A histidine, flanked by a leucine and a serine, marks the site considered here on desulfoferrodoxin, a non-heme iron protein from Clostridium. The binder is a nanobody of 114 residues, numbered sequentially rather than by an antibody scheme.

The target sequence is: MNNDLSIYVSKNSGTAVLLLQGNGTDLTCGSEPMAKIVANTTDAAQEKHVPHITKNGNNIDVSVGSVEHPMTPEHFIEWIILVSGDRLEMAKLTPDMKPRAQFHNVTSGTVYAYCNLHSLWKADI

The starting nanobody is: QVQLVESGGGLVQAGGSLRLSCAASGSDSIIIQRGWYRQAPGKQRELVAAITLFLKIFYADSVKGRFTLSRDNAKNTVYLQMNSLKPEDTAVYYCNVRVGKEYWGQGTQVTVSS

Folding the sequences together gives this model.
């Protein structure tokens, strides 16, 4: 199963798209070619950003990360996305929440988390 | 490598205005966040205003309603319009850009006299 999460962004407009199918090399926003956000490439603390995944019965509990990430308006985890072969599921977060999500009936897949300062991070289940 | 050129600081009387600018060059990488921090003598550096990749803008509570962050993408430049300035706004203001790494300007002094 391909568990890639392909997110493209317009640097000029801030528009972001999730690519469901195909490749993104021909994507534009107006005349601007869109750029792919690449996970796990930012120079930041891995223990606070790589999703920490714990099995809980038929579910998974996700914490970002094994050391809890800050959740302030200026520095927080904006969302956590599960990509499994048969579905995609998003937990959208705000600074008044914990950097956590639970996903139900999951046996395999990849979990992604986005930090507004340190970008995209991922871990396999 | 990202290079940052700051301008616009100076001395102003309380109630006045200044406009800071920060031009970035040297990278085509995606900027995750950019904005302004400040540091007054004897204090820690604090966020003033920032804009994210998705264009959400954050302001420190102490400057909300008085300062406005804007950008000019053609010039790859971020501006901080500072209105109704107070002596408490006196600080060195630093431009900040986050790509894969964090980059800082050299700082520009803002001094607000009573």

All structures and outcomes below come from computational predictions of the interface, not from measurement. Each mutant is built on, and compared with, the best design so far, called the incumbent. Substitutions are always in the binder, and the residues they contact are the target's.

The first mutant combines I to T at position 30, L to Y at position 53 and G to K at position 100. I30 in CDR1 rests on A35, L53 in CDR2 on V9, and G100 in CDR3 shares a backbone hydrogen bond with D43. This sequence is predicted to bind far more loosely. It has no reliable placement on the target, and no single substitution can be blamed.

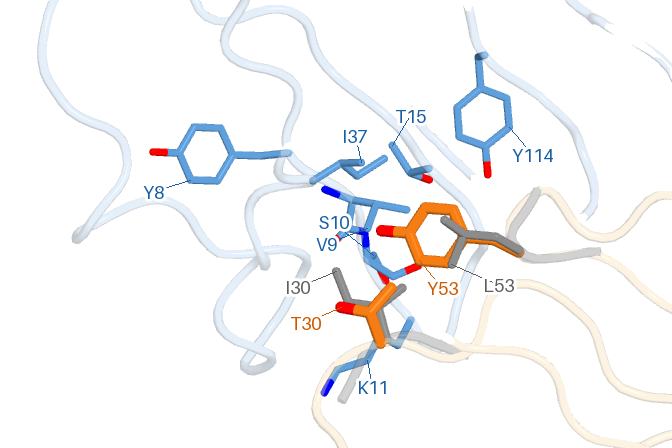
Substitutions at positions 30 and 53, overlaid on the incumbent's pose near V9 and I37, with old side chains gray, new ones orange and target residues blue. In every panel, a dashed line is a polar contact in that particular model; the description keeps to bonds found in a majority of the models.

The next mutant carries L to R at position 55, R to Y at position 98 and G to L at position 100. L55 lies against S13 and G14, R98 hydrogen-bonds to H118, and G100 to D43. The modelled effect is a large reduction in binding. Its pose is uncertain, so the three changes cannot be disentangled.

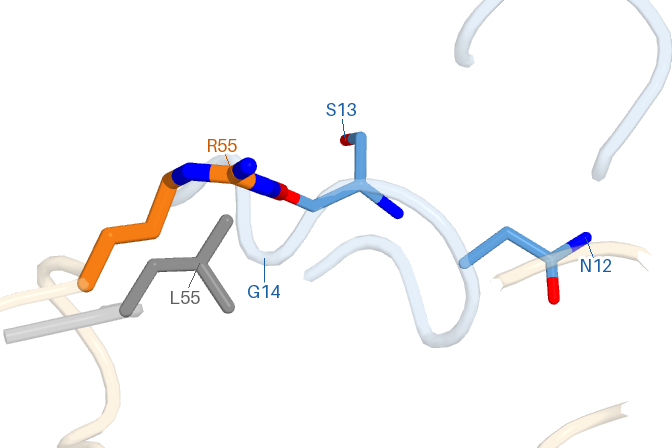
L to R at position 55, beside target N12, S13 and G14.

I to S at position 30 is tested alone, replacing the side chain that covers A35. It likely disfavors complex formation strongly. No dependable pose emerges, which suggests that this spot needs nonpolar bulk that serine cannot supply.

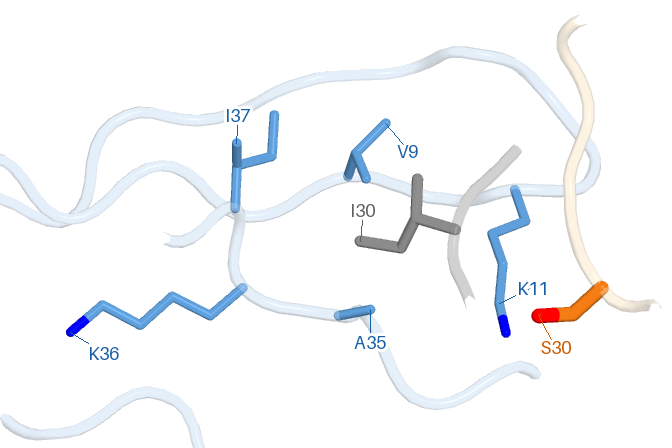
I to S at position 30, overlaid on the incumbent's pose near A35 and I37.

L to Y at position 55 alters the residue lying on S13 and G14. The mutant is predicted to be a far weaker binder than the incumbent. Its position is unresolved; a compact leucine perhaps fits this turn better than a longer, more polar side chain.

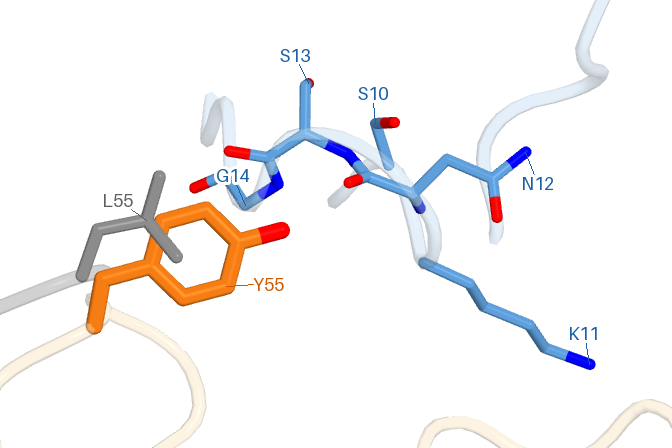
L to Y at position 55, beside target S13 and G14.

I to V at position 30 is paired with I to R at position 32, where the isoleucines touch A35 and the L117 and S119 pair, respectively. Computed binding is much looser. No convincing complex forms, plausibly because one nonpolar contact shrinks while the other acquires a charge.

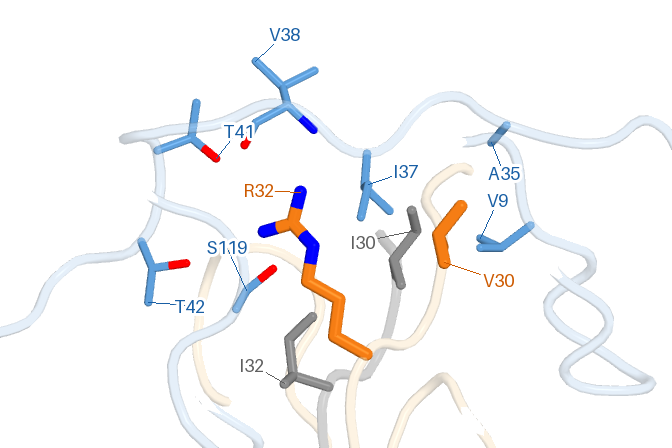
Substitutions at positions 30 and 32, near target A35 and S119.

D to E at position 28 accompanies F to S at position 58. The backbone of D28 hydrogen-bonds to K11, and F58 leans on P73. The expected effect is to reduce binding. The pose is again uncertain, and loss of the ring is a possible but untested cause.

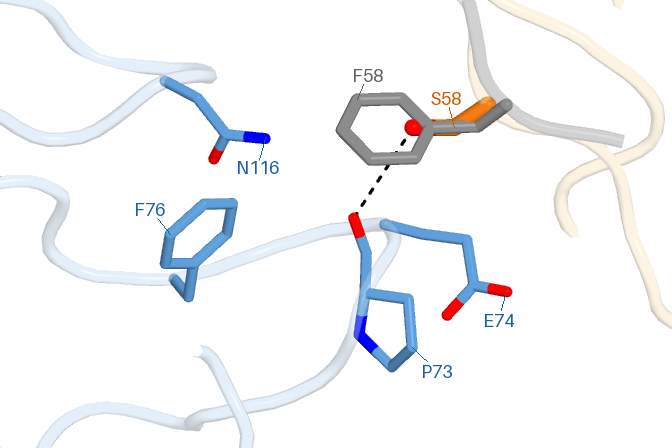
F to S at position 58, near target P73 and E74.

Another mutant joins I to T at position 32, Q to D at position 33 and G to L at position 100. I32 and Q33 both touch L117, while G100 bonds to D43. The combination likely disfavors association heavily. It cannot be placed with confidence; added polarity around L117 may contribute.

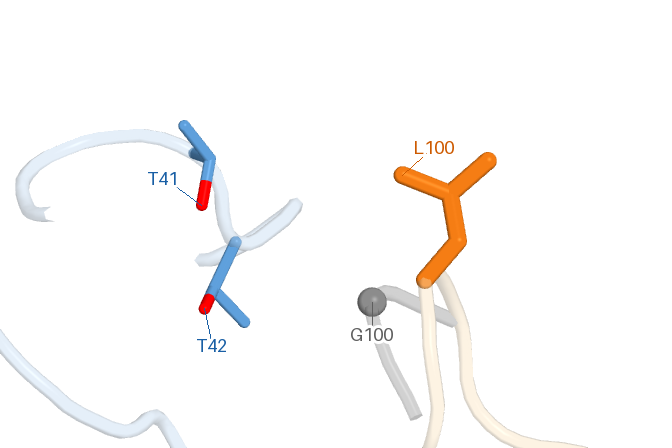
G to L at position 100, overlaid on the incumbent's pose near T41 and T42.

G to R at position 100 comes with K to F at position 101, where G100 bonds to D43 and K101 only grazes it. This mutant is predicted to be a stronger binder and becomes the incumbent. R100 keeps the backbone bond and F101 settles against D43. Binder R98 trades its hydrogen bond to H118 for packing, and D28 loses its bond to K11. The ring's added surface may help, though neither substitution is isolated.

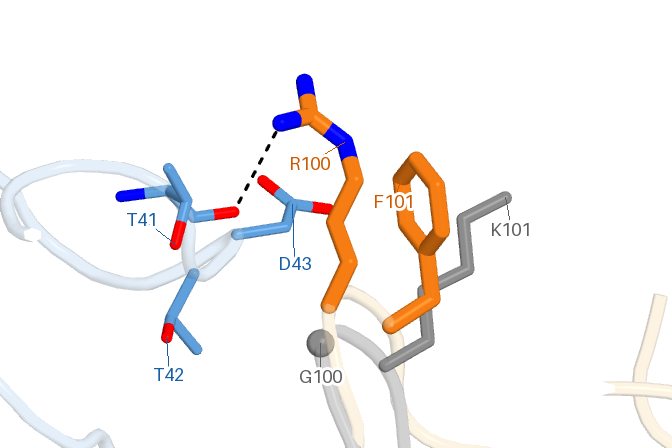
Substitutions at positions 100 and 101, beside target T42 and D43.

R to F at position 98 replaces the arginine now resting on H118. The sequence binds more tightly in the prediction and is carried forward. F98 covers both L117 and H118, and binder Q33 gains a hydrogen bond to the backbone of E74. An aromatic ring probably suits the adjoining leucine and histidine better than a flexible, charged chain.

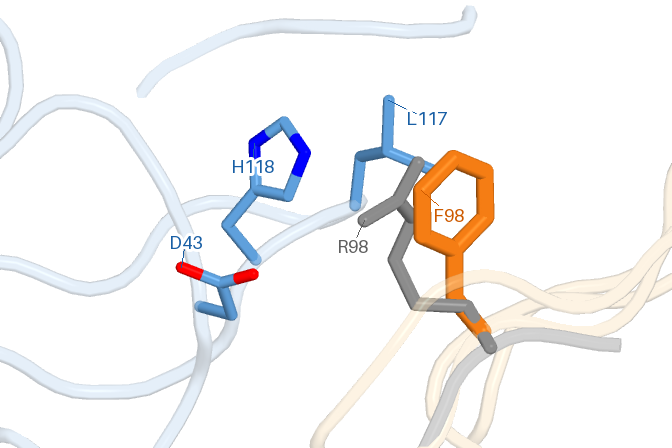
R to F at position 98, with target L117 and H118.

Q to V at position 33, L to R at position 55 and K to T at position 56 are made together. Q33 touches L117 and bonds to the backbones of E74 and N116, L55 lies on S13 and G14, and K56 brushes E78. Modelled binding falls sharply. No trustworthy pose remains, as with the earlier replacements of L55.

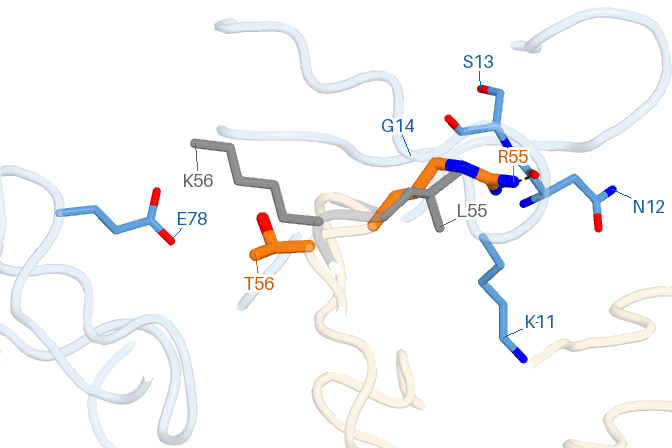
Substitutions at positions 55 and 56, near target S13, G14 and E78.

Made alone, Q to V at position 33 replaces that same hydrogen-bonding glutamine. It likely disfavors complex formation. V33 still touches L117 but cannot form the two bonds, a plausible cost in this background, and binder L47 loses contact with E74.

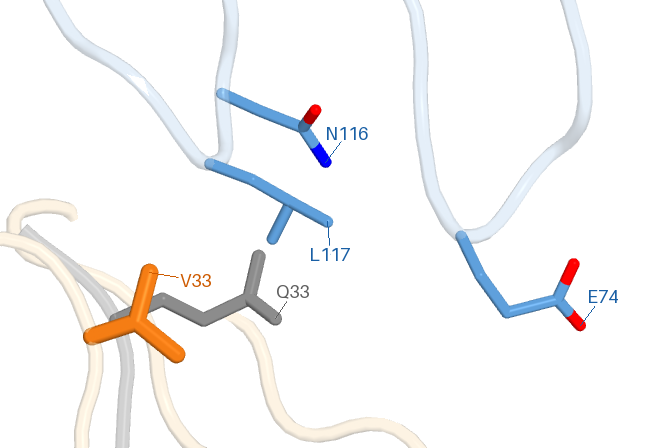
Q to V at position 33, with target E74, N116 and L117.

Q to V at position 33 then appears with S to D at position 29 and V to A at position 99. Q33 has the contacts just described, S29 has no stable partner, and V99 skims T42. The mutant is predicted to be a stronger binder and becomes the incumbent with all three substitutions. V33 touches L117, D29 remains unpartnered and A99 still skims T42. Binder F98 gains contact with D43, while L47 leaves E74 and F58 leaves P73. Since valine alone was unfavorable, one or both companions presumably compensate, but the contacts do not show how.

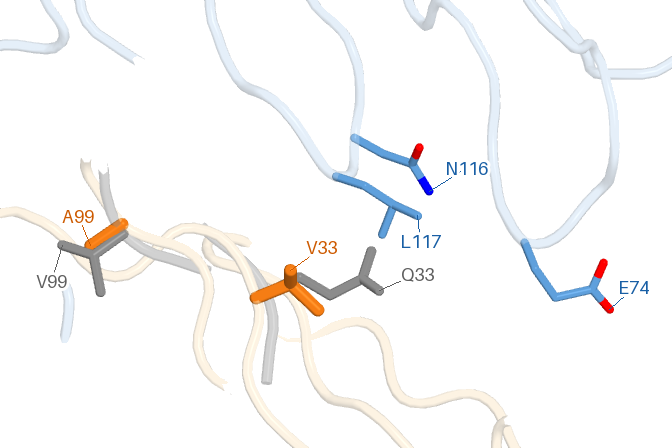
Substitutions at positions 33 and 99, with target E74, N116 and L117 drawn.

I to E at position 32, V to F at position 33 and F to W at position 98 follow. I32 now spans L117, H118 and S119, V33 touches L117, and F98 meets T42, D43 and H118. Predicted binding is far looser. No clear pose survives; a buried charge or crowding by larger rings could be responsible.

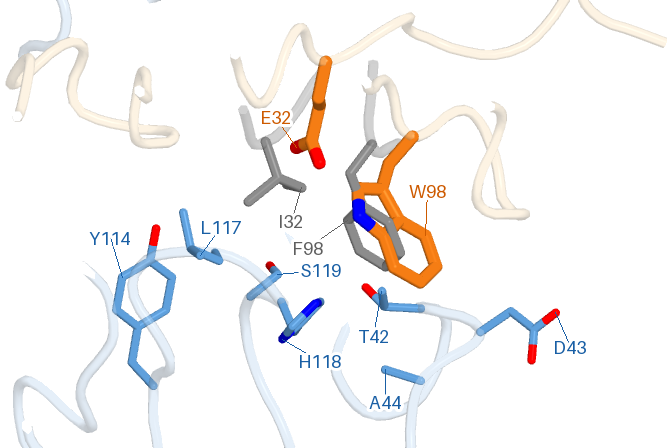
Substitutions at positions 32 and 98, near target D43, L117 and H118.

V to S at position 33 is combined with T to D at position 52 and F to L at position 58. V33 touches L117, T52 lightly meets N116 and L117, and F58 rests on E74 and L117. The computed effect is reduced binding. S33 adds a bond to the L117 backbone, but L58 retains only E74, and D52 sits near the similarly charged E78. Binder I32 loses L117, and framework R71 and N73 lose their bonds to K11. Repulsion and lost packing may outweigh the gains, which include binder L47 on E74 and F98 on A44.

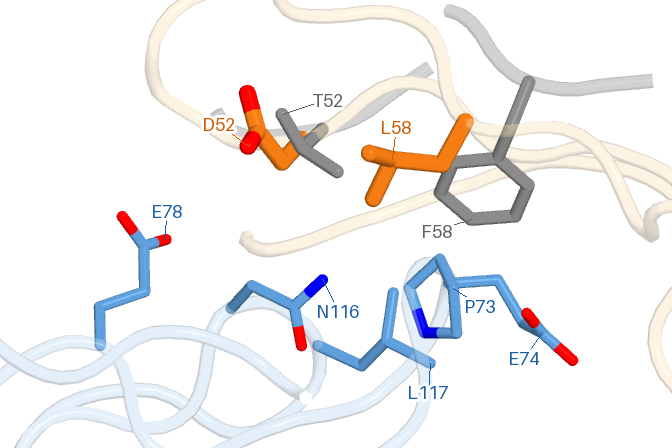
Substitutions at positions 52 and 58, near target E74, E78 and L117.

T to K at position 52 is paired with R to P at position 100. T52 brushes N116 and L117, and R100 holds the backbone bond to D43. The pair likely disfavors complex formation strongly. Without a credible pose, the cause stays open.

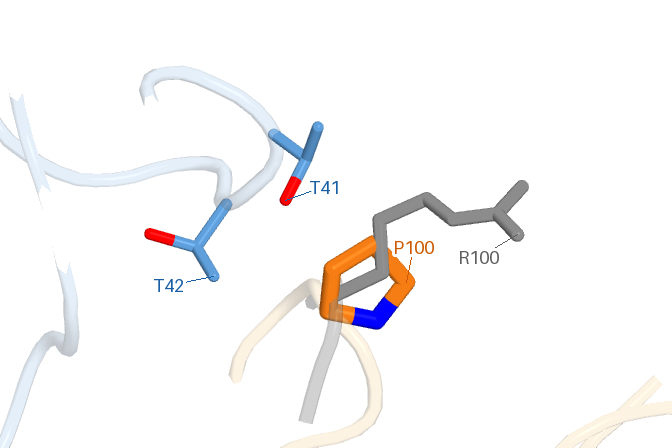
R to P at position 100, overlaid on the incumbent's pose near T41 and T42.

F to R at position 98, A to T at position 99 and R to P at position 100 alter CDR3. F98 covers T42, D43 and H118, A99 skims T42, and R100 bonds to D43. The mutant is predicted to be a weaker binder. T99 and P100 preserve their predecessors' contacts, whereas R98 bonds to and touches only H118. That narrower coverage is a plausible cause, consistent with the earlier single substitution at this position.

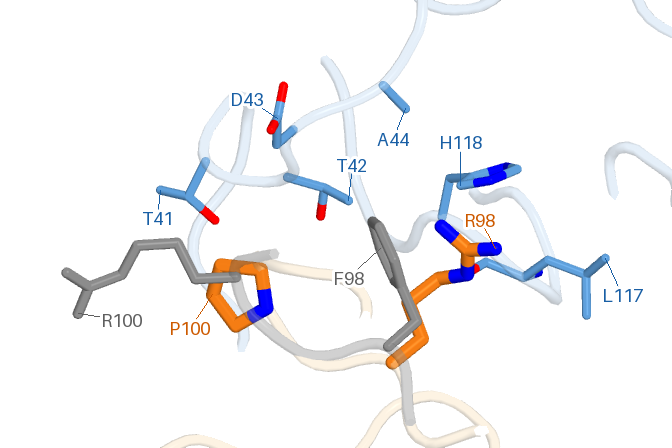
Substitutions at positions 98 and 100, near target T42, D43 and H118.

The best design therefore carries D29, V33, F98, A99, R100 and F101. It is predicted to bind far better than the starting nanobody, with moderate confidence in the interface.

Its sequence is: QVQLVESGGGLVQAGGSLRLSCAASGSDDIIIVRGWYRQAPGKQRELVAAITLFLKIFYADSVKGRFTLSRDNAKNTVYLQMNSLKPEDTAVYYCNVFARFEYWGQGTQVTVSS

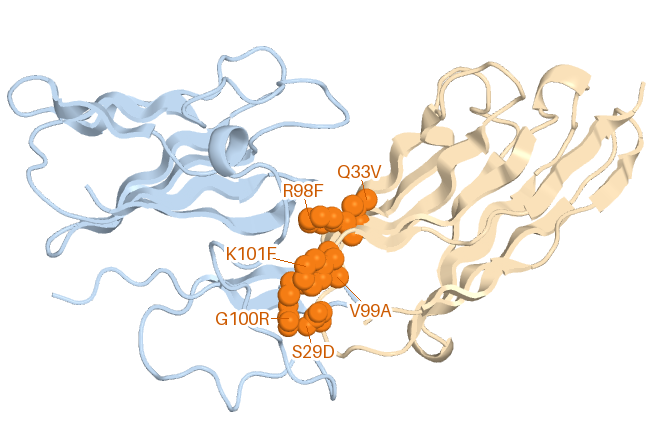
The final complex, with the target pale blue, the binder pale orange and side chains that differ from the start as orange spheres.

For this target, the predictions favor a largely nonpolar binding face edged with hydrogen bonds. Binder I30 covers A35, L55 fits S13 and G14, and L53 and F54 lie over V9 and I37. Binder I32, V33 and F58 surround L117, while framework R71 and N73 bond to K11 and N12. In CDR3, phenylalanine is preferred to arginine at position 98 against H118, and R100 with F101 engages D43 through backbone bonding and packing.

The clearest things to avoid are serine at position 30 and tyrosine at position 55. Valine at position 33 is favored only alongside D29 and A99. Polar or charged residues at position 32, an acid at position 52 near target E78, proline at position 100 and loss of the ring at position 58 are also suspect, although each was tested only in combination.